The target is a DUF736 domain-containing protein from Pseudochrobactrum: MKNVTNFIKFESDNIETSTGEGRISTLTHDLEITVMPVTNPKSDKTPSHRIYAKSPAGFKIPVGGIWKNKSQQNKDYFSVTLKGIEFRANLGRFPEQDDESLQAIIEWD

The starting binder is a nanobody, numbered sequentially along its chain: QVQLVESGGGLVQVGGSLRLSCVVSGSVSNMELMGWYRQAPGKRREMVADILSSGTAFYAGSVKGRFTISRDNAKKTSYLQMNNVKPEDTGVYYCRLIDGELYWGQGTQVTVSS

Modelled complex:
Amino acid sequence: MKNVTNFIKFESDNIETSTGEGRISTLTHDLEITVMPVTNPKSDKTPSHRIYAKSPAGFKIPVGGIWKNKSQQNKDYFSVTLKGIEFRANLGRFPEQDDESLQAIIEWD
Amino acid sequence: QVQLVESGGGLVQVGGSLRLSCVVSGSVSNMELMGWYRQAPGKRREMVADILSSGTAFYAGSVKGRFTISRDNAKKTSYLQMNNVKPEDTGVYYCRLIDGELYWGQGTQVTVSS
């Protein structure tokens, strides 16, 4: 069984347009996150989602983004980055579950 | 090490109610996502309900309005309240935990009789 420690649970199987909640845990950070889709992009450089975490005072702070990309085989995939941290990952199918709304966050090698 | 033990399964009449429990034993951190899946004979295991450590709950469309997932973090337990059960709810119900790793229980049988 693959060890999957980070994830986003989206509100629906259409993740591109859905909000989500999840966790990004690294050696130095443990972030409970909210993911909000971008509905009115100002440019083609706009992410598909913005990632937020709560400050100690409870304020929603932008901490990163999710981007829709094309692979070399011309297939869609979603990448995840965080502000000011070397964290690069893709969203992927969570193993052993037929549930598109549950996405694993899989760090690049 | 980490073990998930389901209980509360059994025979229930159509339209009746049943409450499933899943107790987590062993060393866990925040139990970020607890959930219930089910598998009917000849079918794939399907999501029924999920609940985040925040308390936010998610449901499969087929059970929304009839089932309620909840959790008691102090007891390391999740519950699935099944109301107004239908024959299609028959199956083995598995508790699932994401806490660093993915864990499954061994399952509890729910059989809805007419």
């Amino acid at each position: 069984m693959k060890n999957v420690t980070n994830f986003i649970k989206f509100e629906s199987d259409n993740i591109e347009t859905s909000t989500g909640e999840g966790r990004i845990s690294t050696l130095t950070h443990d972030l409970e996150i909210t993911v909000m889709p971008v509905t009115n992009p100002k440019s083609d450089k706009t992410p598909s989602h913005r990632i937020y975490a709560k400050s100690p005072a409870g304020f929603k702070i932008p901490v990163g983004g999710i981007w829709k990309n094309k692979s070399q085989q011309n297939k869609d995939y979603f990448s995840v980055t965080l502000k000011g941290i070397e964290f690069r990952a893709n969203l992927g199918r969570f193993p052993e579950q037929d549930d598109e709304s549950l996405q694993a966050i899989i760090e690049w090698d | 090490q980490v073990q998930l033990v389901e209980s509360g399964g059994g025979l229930v009449q159509v339209g009746g109610s049943l409450r499933l429990s899943c107790v987590v034993s062993g060393s866990v951190s925040n139990m970020e996502l607890m959930g219930w899946y089910r598998q009917a004979p000849g079918k794939r295991r399907e999501m029924v309900a999920d609940i985040l450590s925040s308390g936010t709950a998610f449901y499969a469309g087929s059970v929304k309005g009839r089932f309620t997932i909840s959790r008691d973090n102090a007891k390391k337990t999740s519950y699935l309240q099944m109301n107004n059960v239908k024959p299609e709810d028959t199956g083995v119900y598995y508790c699932r935990l994401i806490d660093g790793e993915l864990y499954w229980g061994q399952g509890t049988q729910v059989t809805v009789s007419s």

All complexes described here are computer models, and the binding outcomes drawn from them are predictions, not measurements.

## Trial 1: Positions 33, 56 and 101

Swapping L to M at position 33, T to K at position 56 and E to L at position 101 scores level with the starting binder, which remains the parent sequence. In CDR1, M33 keeps contact with target L102 but trades F7 for K9. In CDR2, K56 exchanges a hydrogen bond to target E21 for a salt bridge to E11. In CDR3, L101 rests against target M1 and N3, while framework Y37 loses target Q97. Gains and losses may cancel.

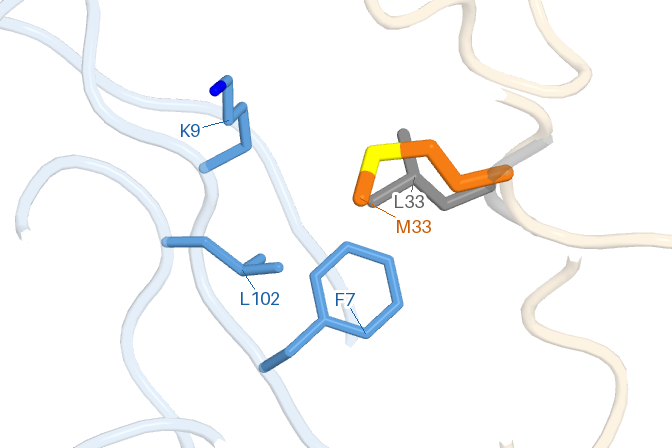
L to M at position 33 near target F7, K9 and L102, with the old side chain gray, the new one orange and target residues blue. These views use one predicted model apiece and draw its polar contacts as dashes; the text counts only contacts that most of the models share.

## Trial 2: Positions 33, 54 and 101

The combination of L to V at position 33, S to H at position 54 and E to L at position 101 scores far below the parent sequence and yields no reliable complex. Valine may be too short to reach target F7 and L102, and histidine may fit poorly where binder S54 hydrogen-bonds to target E21. Neither is tested alone.

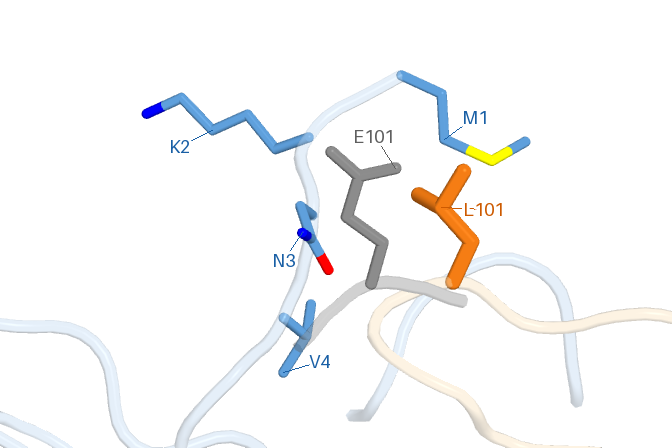
E to L at position 101, with target M1, K2, N3 and V4.

## Trial 3: Position 50

A single swap, D to E at position 50, is expected to reduce affinity sharply. The model finds no convincing placement for the binder. In CDR2 of the parent sequence, D50 forms a salt bridge with K9 on a target strand while lying close to the target's acidic D99. Glutamate preserves the charge, so its extra length is the likely difficulty.

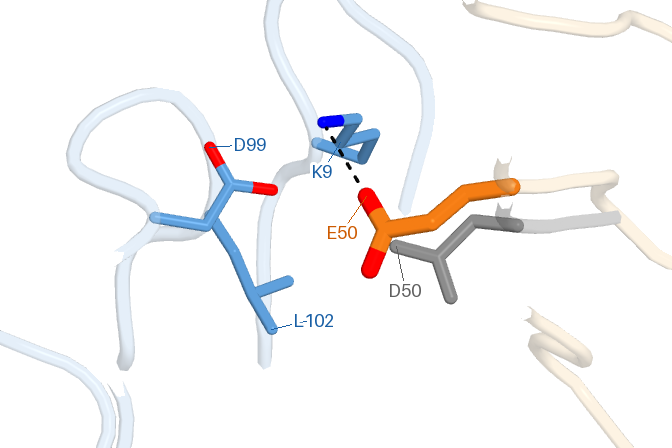
D to E at position 50, with target K9, D99 and L102.

## Trial 4: Position 56

Changing T to R at position 56 is expected to enhance affinity, and this variant becomes the parent sequence. Threonine touches and hydrogen-bonds to target E21, whereas arginine forms salt bridges with both E21 and the loop residue E11. Its long side chain and broad, positive guanidinium group appear well suited to this acidic patch.

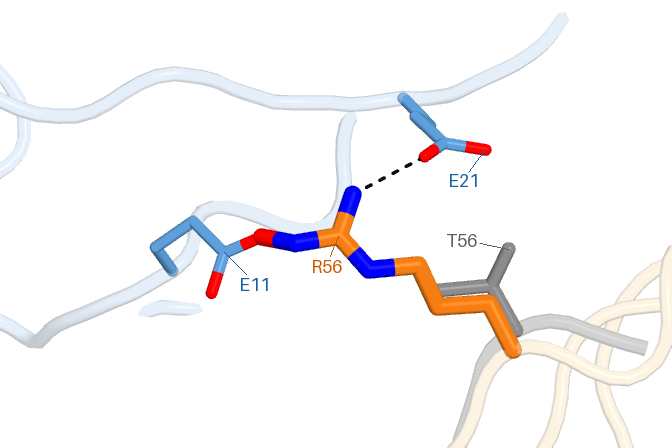
T to R at position 56, with target E11 and E21.

## Trial 5: Positions 52, 56 and 102

With L to P at position 52, R to V at position 56 and L to M at position 102, the design scores far below the parent sequence. No dependable binding geometry emerges. Valine cannot make the salt bridges of R56, and proline may distort CDR2 where L52 lies against target F7 and E21. The effect of methionine, in a CDR3 position facing target F94, cannot be separated from these.

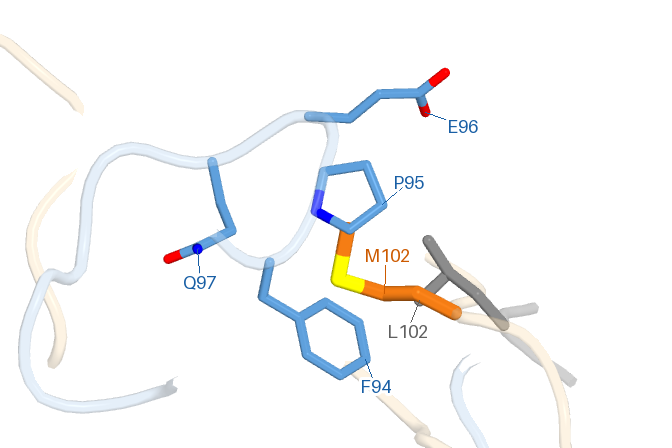
L to M at position 102, with target F94, P95, E96 and Q97.

## Trial 6: Positions 52, 98 and 102

A large reduction in affinity is expected from L to H at position 52, I to D at position 98 and L to N at position 102. The binder cannot be placed with confidence. Each swap puts a polar group where a hydrocarbon side chain meets target F7 or F94. Burying such groups without partners is costly, a plausible explanation especially for the aspartate in CDR3.

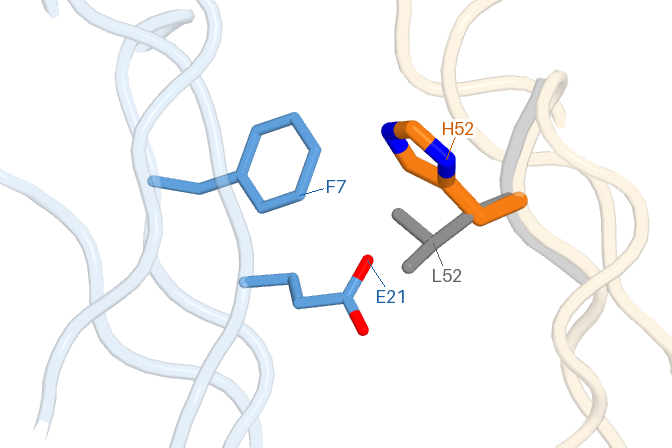
L to H at position 52, overlaid on the parent sequence's pose, with target F7 and E21.

## Trial 7: Position 58

On its own, F to I at position 58 scores far below the parent sequence. The phenylalanine in CDR2 spans target K9 and E11, but isoleucine keeps only K9. The binder shifts, and its Y37 and R96 lose their hydrogen bonds to target Q97. In this setting, the ring seems to help hold the binder's orientation.

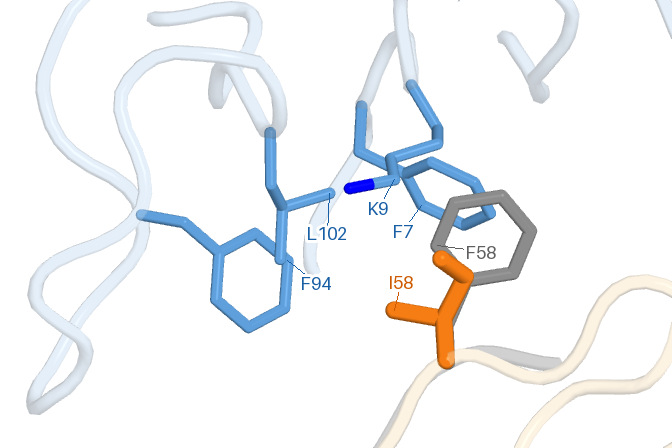
F to I at position 58, with the old binder overlaid on the new pose, near target F7, K9, F94 and L102.

## Trial 8: Positions 32, 50 and 54

Together, E to R at position 32, D to E at position 50 and S to N at position 54 are expected to reduce affinity greatly. In CDR1, the charge reversal turns a salt bridge with target R23 into a close approach of like charges, although R32 pairs with target D30. Binder E50 still reaches target K9 and N54 hydrogen-bonds to E21, but binder R44 and R96 lose target D98 and Q97. Repulsion may contribute, though E50 already fares poorly alone.

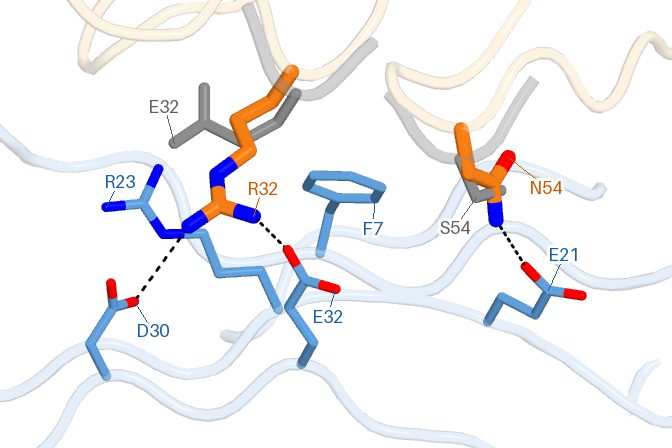
E to R at position 32 and S to N at position 54, with target F7, E21, R23, D30 and E32.

## Trial 9: Positions 50, 58 and 102

The variant carrying D to P at position 50, F to Y at position 58 and L to I at position 102 scores far below the parent sequence. Its binding mode is unresolved. Proline removes the charge that pairs with target K9 and constrains the backbone, making it a likelier cause than the conservative swaps beside target E11 and F94.

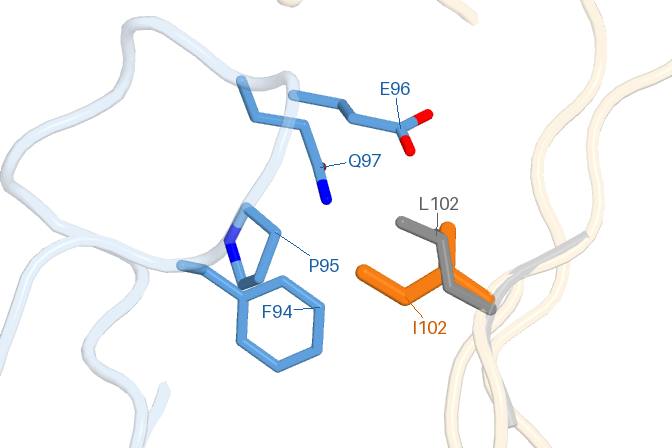
L to I at position 102, overlaid on the parent sequence's pose, with target F94, P95, E96 and Q97.

## Trial 10: Positions 32, 96 and 101

Little change in affinity is expected from E to W at position 32, R to I at position 96 and E to L at position 101, so the parent sequence stays. Tryptophan gives up the salt bridge to target R23 but covers F7, R23 and S25. In CDR3, I96 loses target Q97, and L101 only grazes K2 and N3. Broader packing may offset the lost polar contacts.

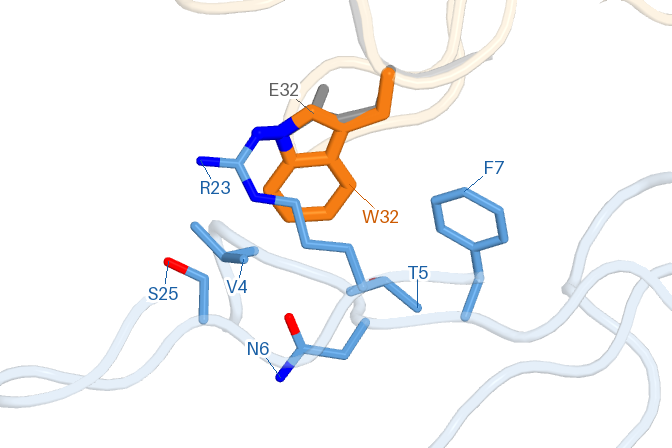
E to W at position 32, with target F7, R23 and S25 and their neighbors.

## Trial 11: Positions 56, 58 and 98

Introducing R to N at position 56, F to W at position 58 and I to R at position 98 gives a design that scores far below the parent sequence. The modeled complex is too uncertain to interpret. Losing the salt bridges to target E11 and E21, adding bulk beside K9, and placing a charge against F7 and F94 could each contribute.

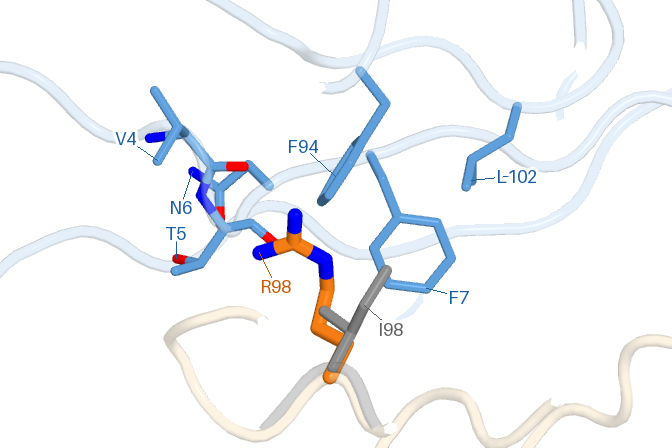
I to R at position 98, overlaid on the parent sequence's pose, with target F7, F94 and L102 and nearby residues.

## Trial 12: Positions 30, 32 and 53

The swaps N to R at position 30, E to D at position 32 and S to R at position 53 score above the parent sequence and are all carried forward. Positions 30 in CDR1 and 53 in CDR2 previously only brush the target. Now binder R30 forms a salt bridge with target D30, and binder R53 with target E32. Both arginines approach target R23, but binder D32 keeps its salt bridge there and its contact with F7. The added charge pairs probably outweigh the repulsion.

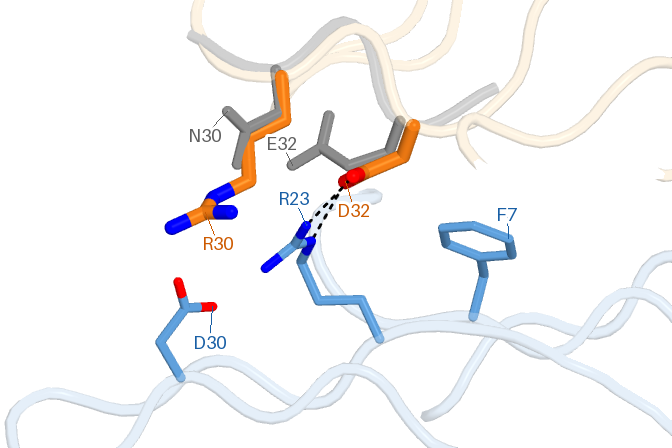
E to D at position 32 and N to R at position 30, with target F7, R23 and D30.

## Trial 13: Position 102

Replacing L with S at position 102 is expected to reduce affinity. Serine still touches target F94 but no longer reaches E96, and binder R96 loses its hydrogen bond to target Q97. A small polar side chain probably covers this loop less effectively than leucine.

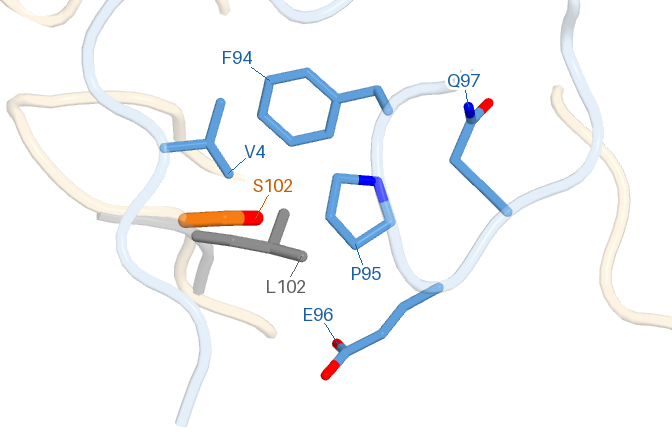
L to S at position 102, with target V4, F94, P95, E96 and Q97.

## Trial 14: Positions 30, 58 and 98

Combining R to S at position 30, F to I at position 58 and I to L at position 98 is expected to enhance affinity, giving a new parent sequence. Serine gives up the salt bridge to target D30 but relieves the like-charge approach to R23. Binder L98 stays against target F7 and F94, and binder D99 gains a salt bridge and a backbone hydrogen bond with target K2. Unlike in trial 7, I58 touches both target K9 and E11, so its effect seems to depend on the surrounding sequence. No swap can be credited individually.

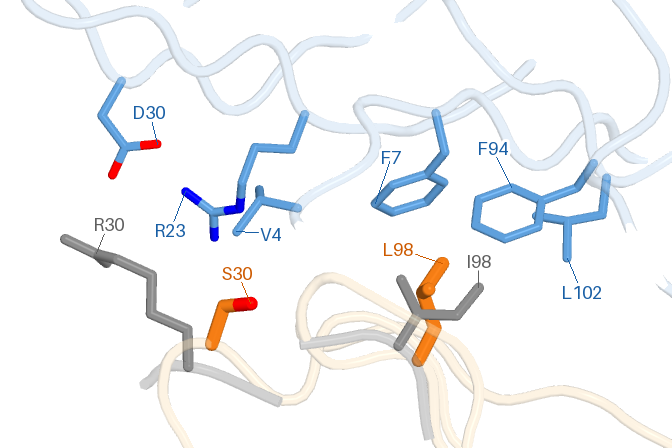
I to L at position 98 and R to S at position 30, with target F7, R23, D30 and F94 and nearby residues.

## Trial 15: Position 52

Tested alone, L to P at position 52 scores far below the parent sequence. Proline still touches target E21, but binder R56 switches its salt bridge from E11 to E21, and binder D99 loses its backbone hydrogen bond to target K2. The local contact does not explain so large a drop, which may reflect strain in the CDR2 backbone.

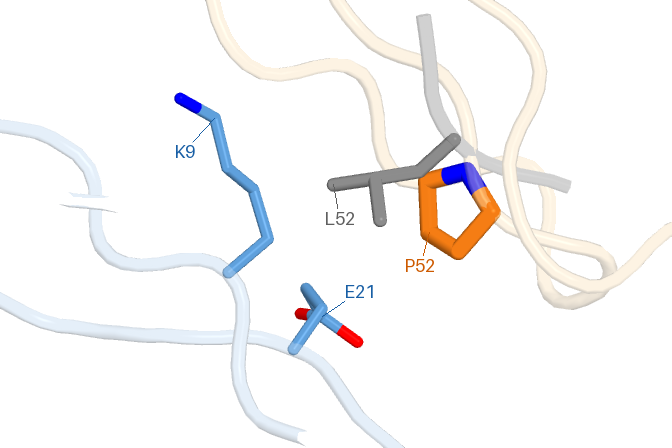
L to P at position 52, with target K9 and E21.

## Trial 16: Position 56

The swap R to N at position 56 is expected to reduce affinity substantially. In the parent sequence, arginine pairs with target E11. The shorter, neutral asparagine hydrogen-bonds to E21 instead, much as the original threonine does, and CDR3 loses contacts with target K2 and T5. This mirrors trial 4 and suggests that reaching E11 with a positive charge is valuable.

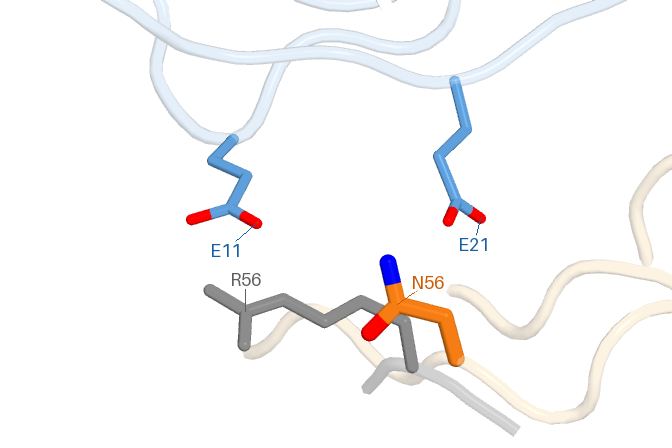
R to N at position 56, with target E11 and E21.

## What the target favors

The best design comes from trial 14 and scores far above the starting binder, with a confidently modeled interface: QVQLVESGGGLVQVGGSLRLSCVVSGSVSSMDLMGWYRQAPGKRREMVADILRSGRAIYAGSVKGRFTISRDNAKKTSYLQMNNVKPEDTGVYYCRLLDGELYWGQGTQVTVSS

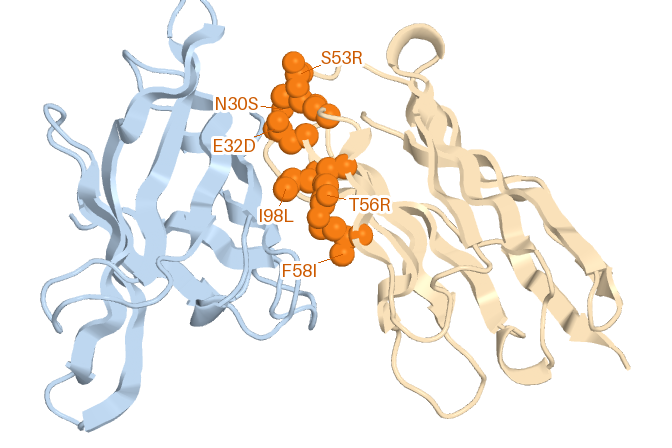
The whole final complex, with the target pale blue, the binder pale orange and side chains that differ from the start as orange spheres.

The predictions favor charges matched to the target in both sign and reach. In CDR2, this means aspartate at position 50 for target K9, arginine at 56 for E11 and, with less direct evidence, arginine at 53 for target E32. Binder D32 pairs with target R23, although tryptophan is tolerated there alongside other swaps. Binder S54 hydrogen-bonds to target E21, and binder D99 engages K2 near the target's N terminus.

Between these charges, the models favor nonpolar side chains: leucine or isoleucine at position 98 against target F7 and F94, leucine at 102 against F94, and leucines at 33 and 52 against target L102 and E21, respectively. Position 58 should cover target K9 and E11, which isoleucine achieves only in the later sequence.

The clearest swaps to avoid, by these predictions, are glutamate at 50, proline at 52, asparagine at 56 and serine at 102. Charged residues at 98 and arginine at 32 also look unfavorable, although they appear only in combination with other swaps.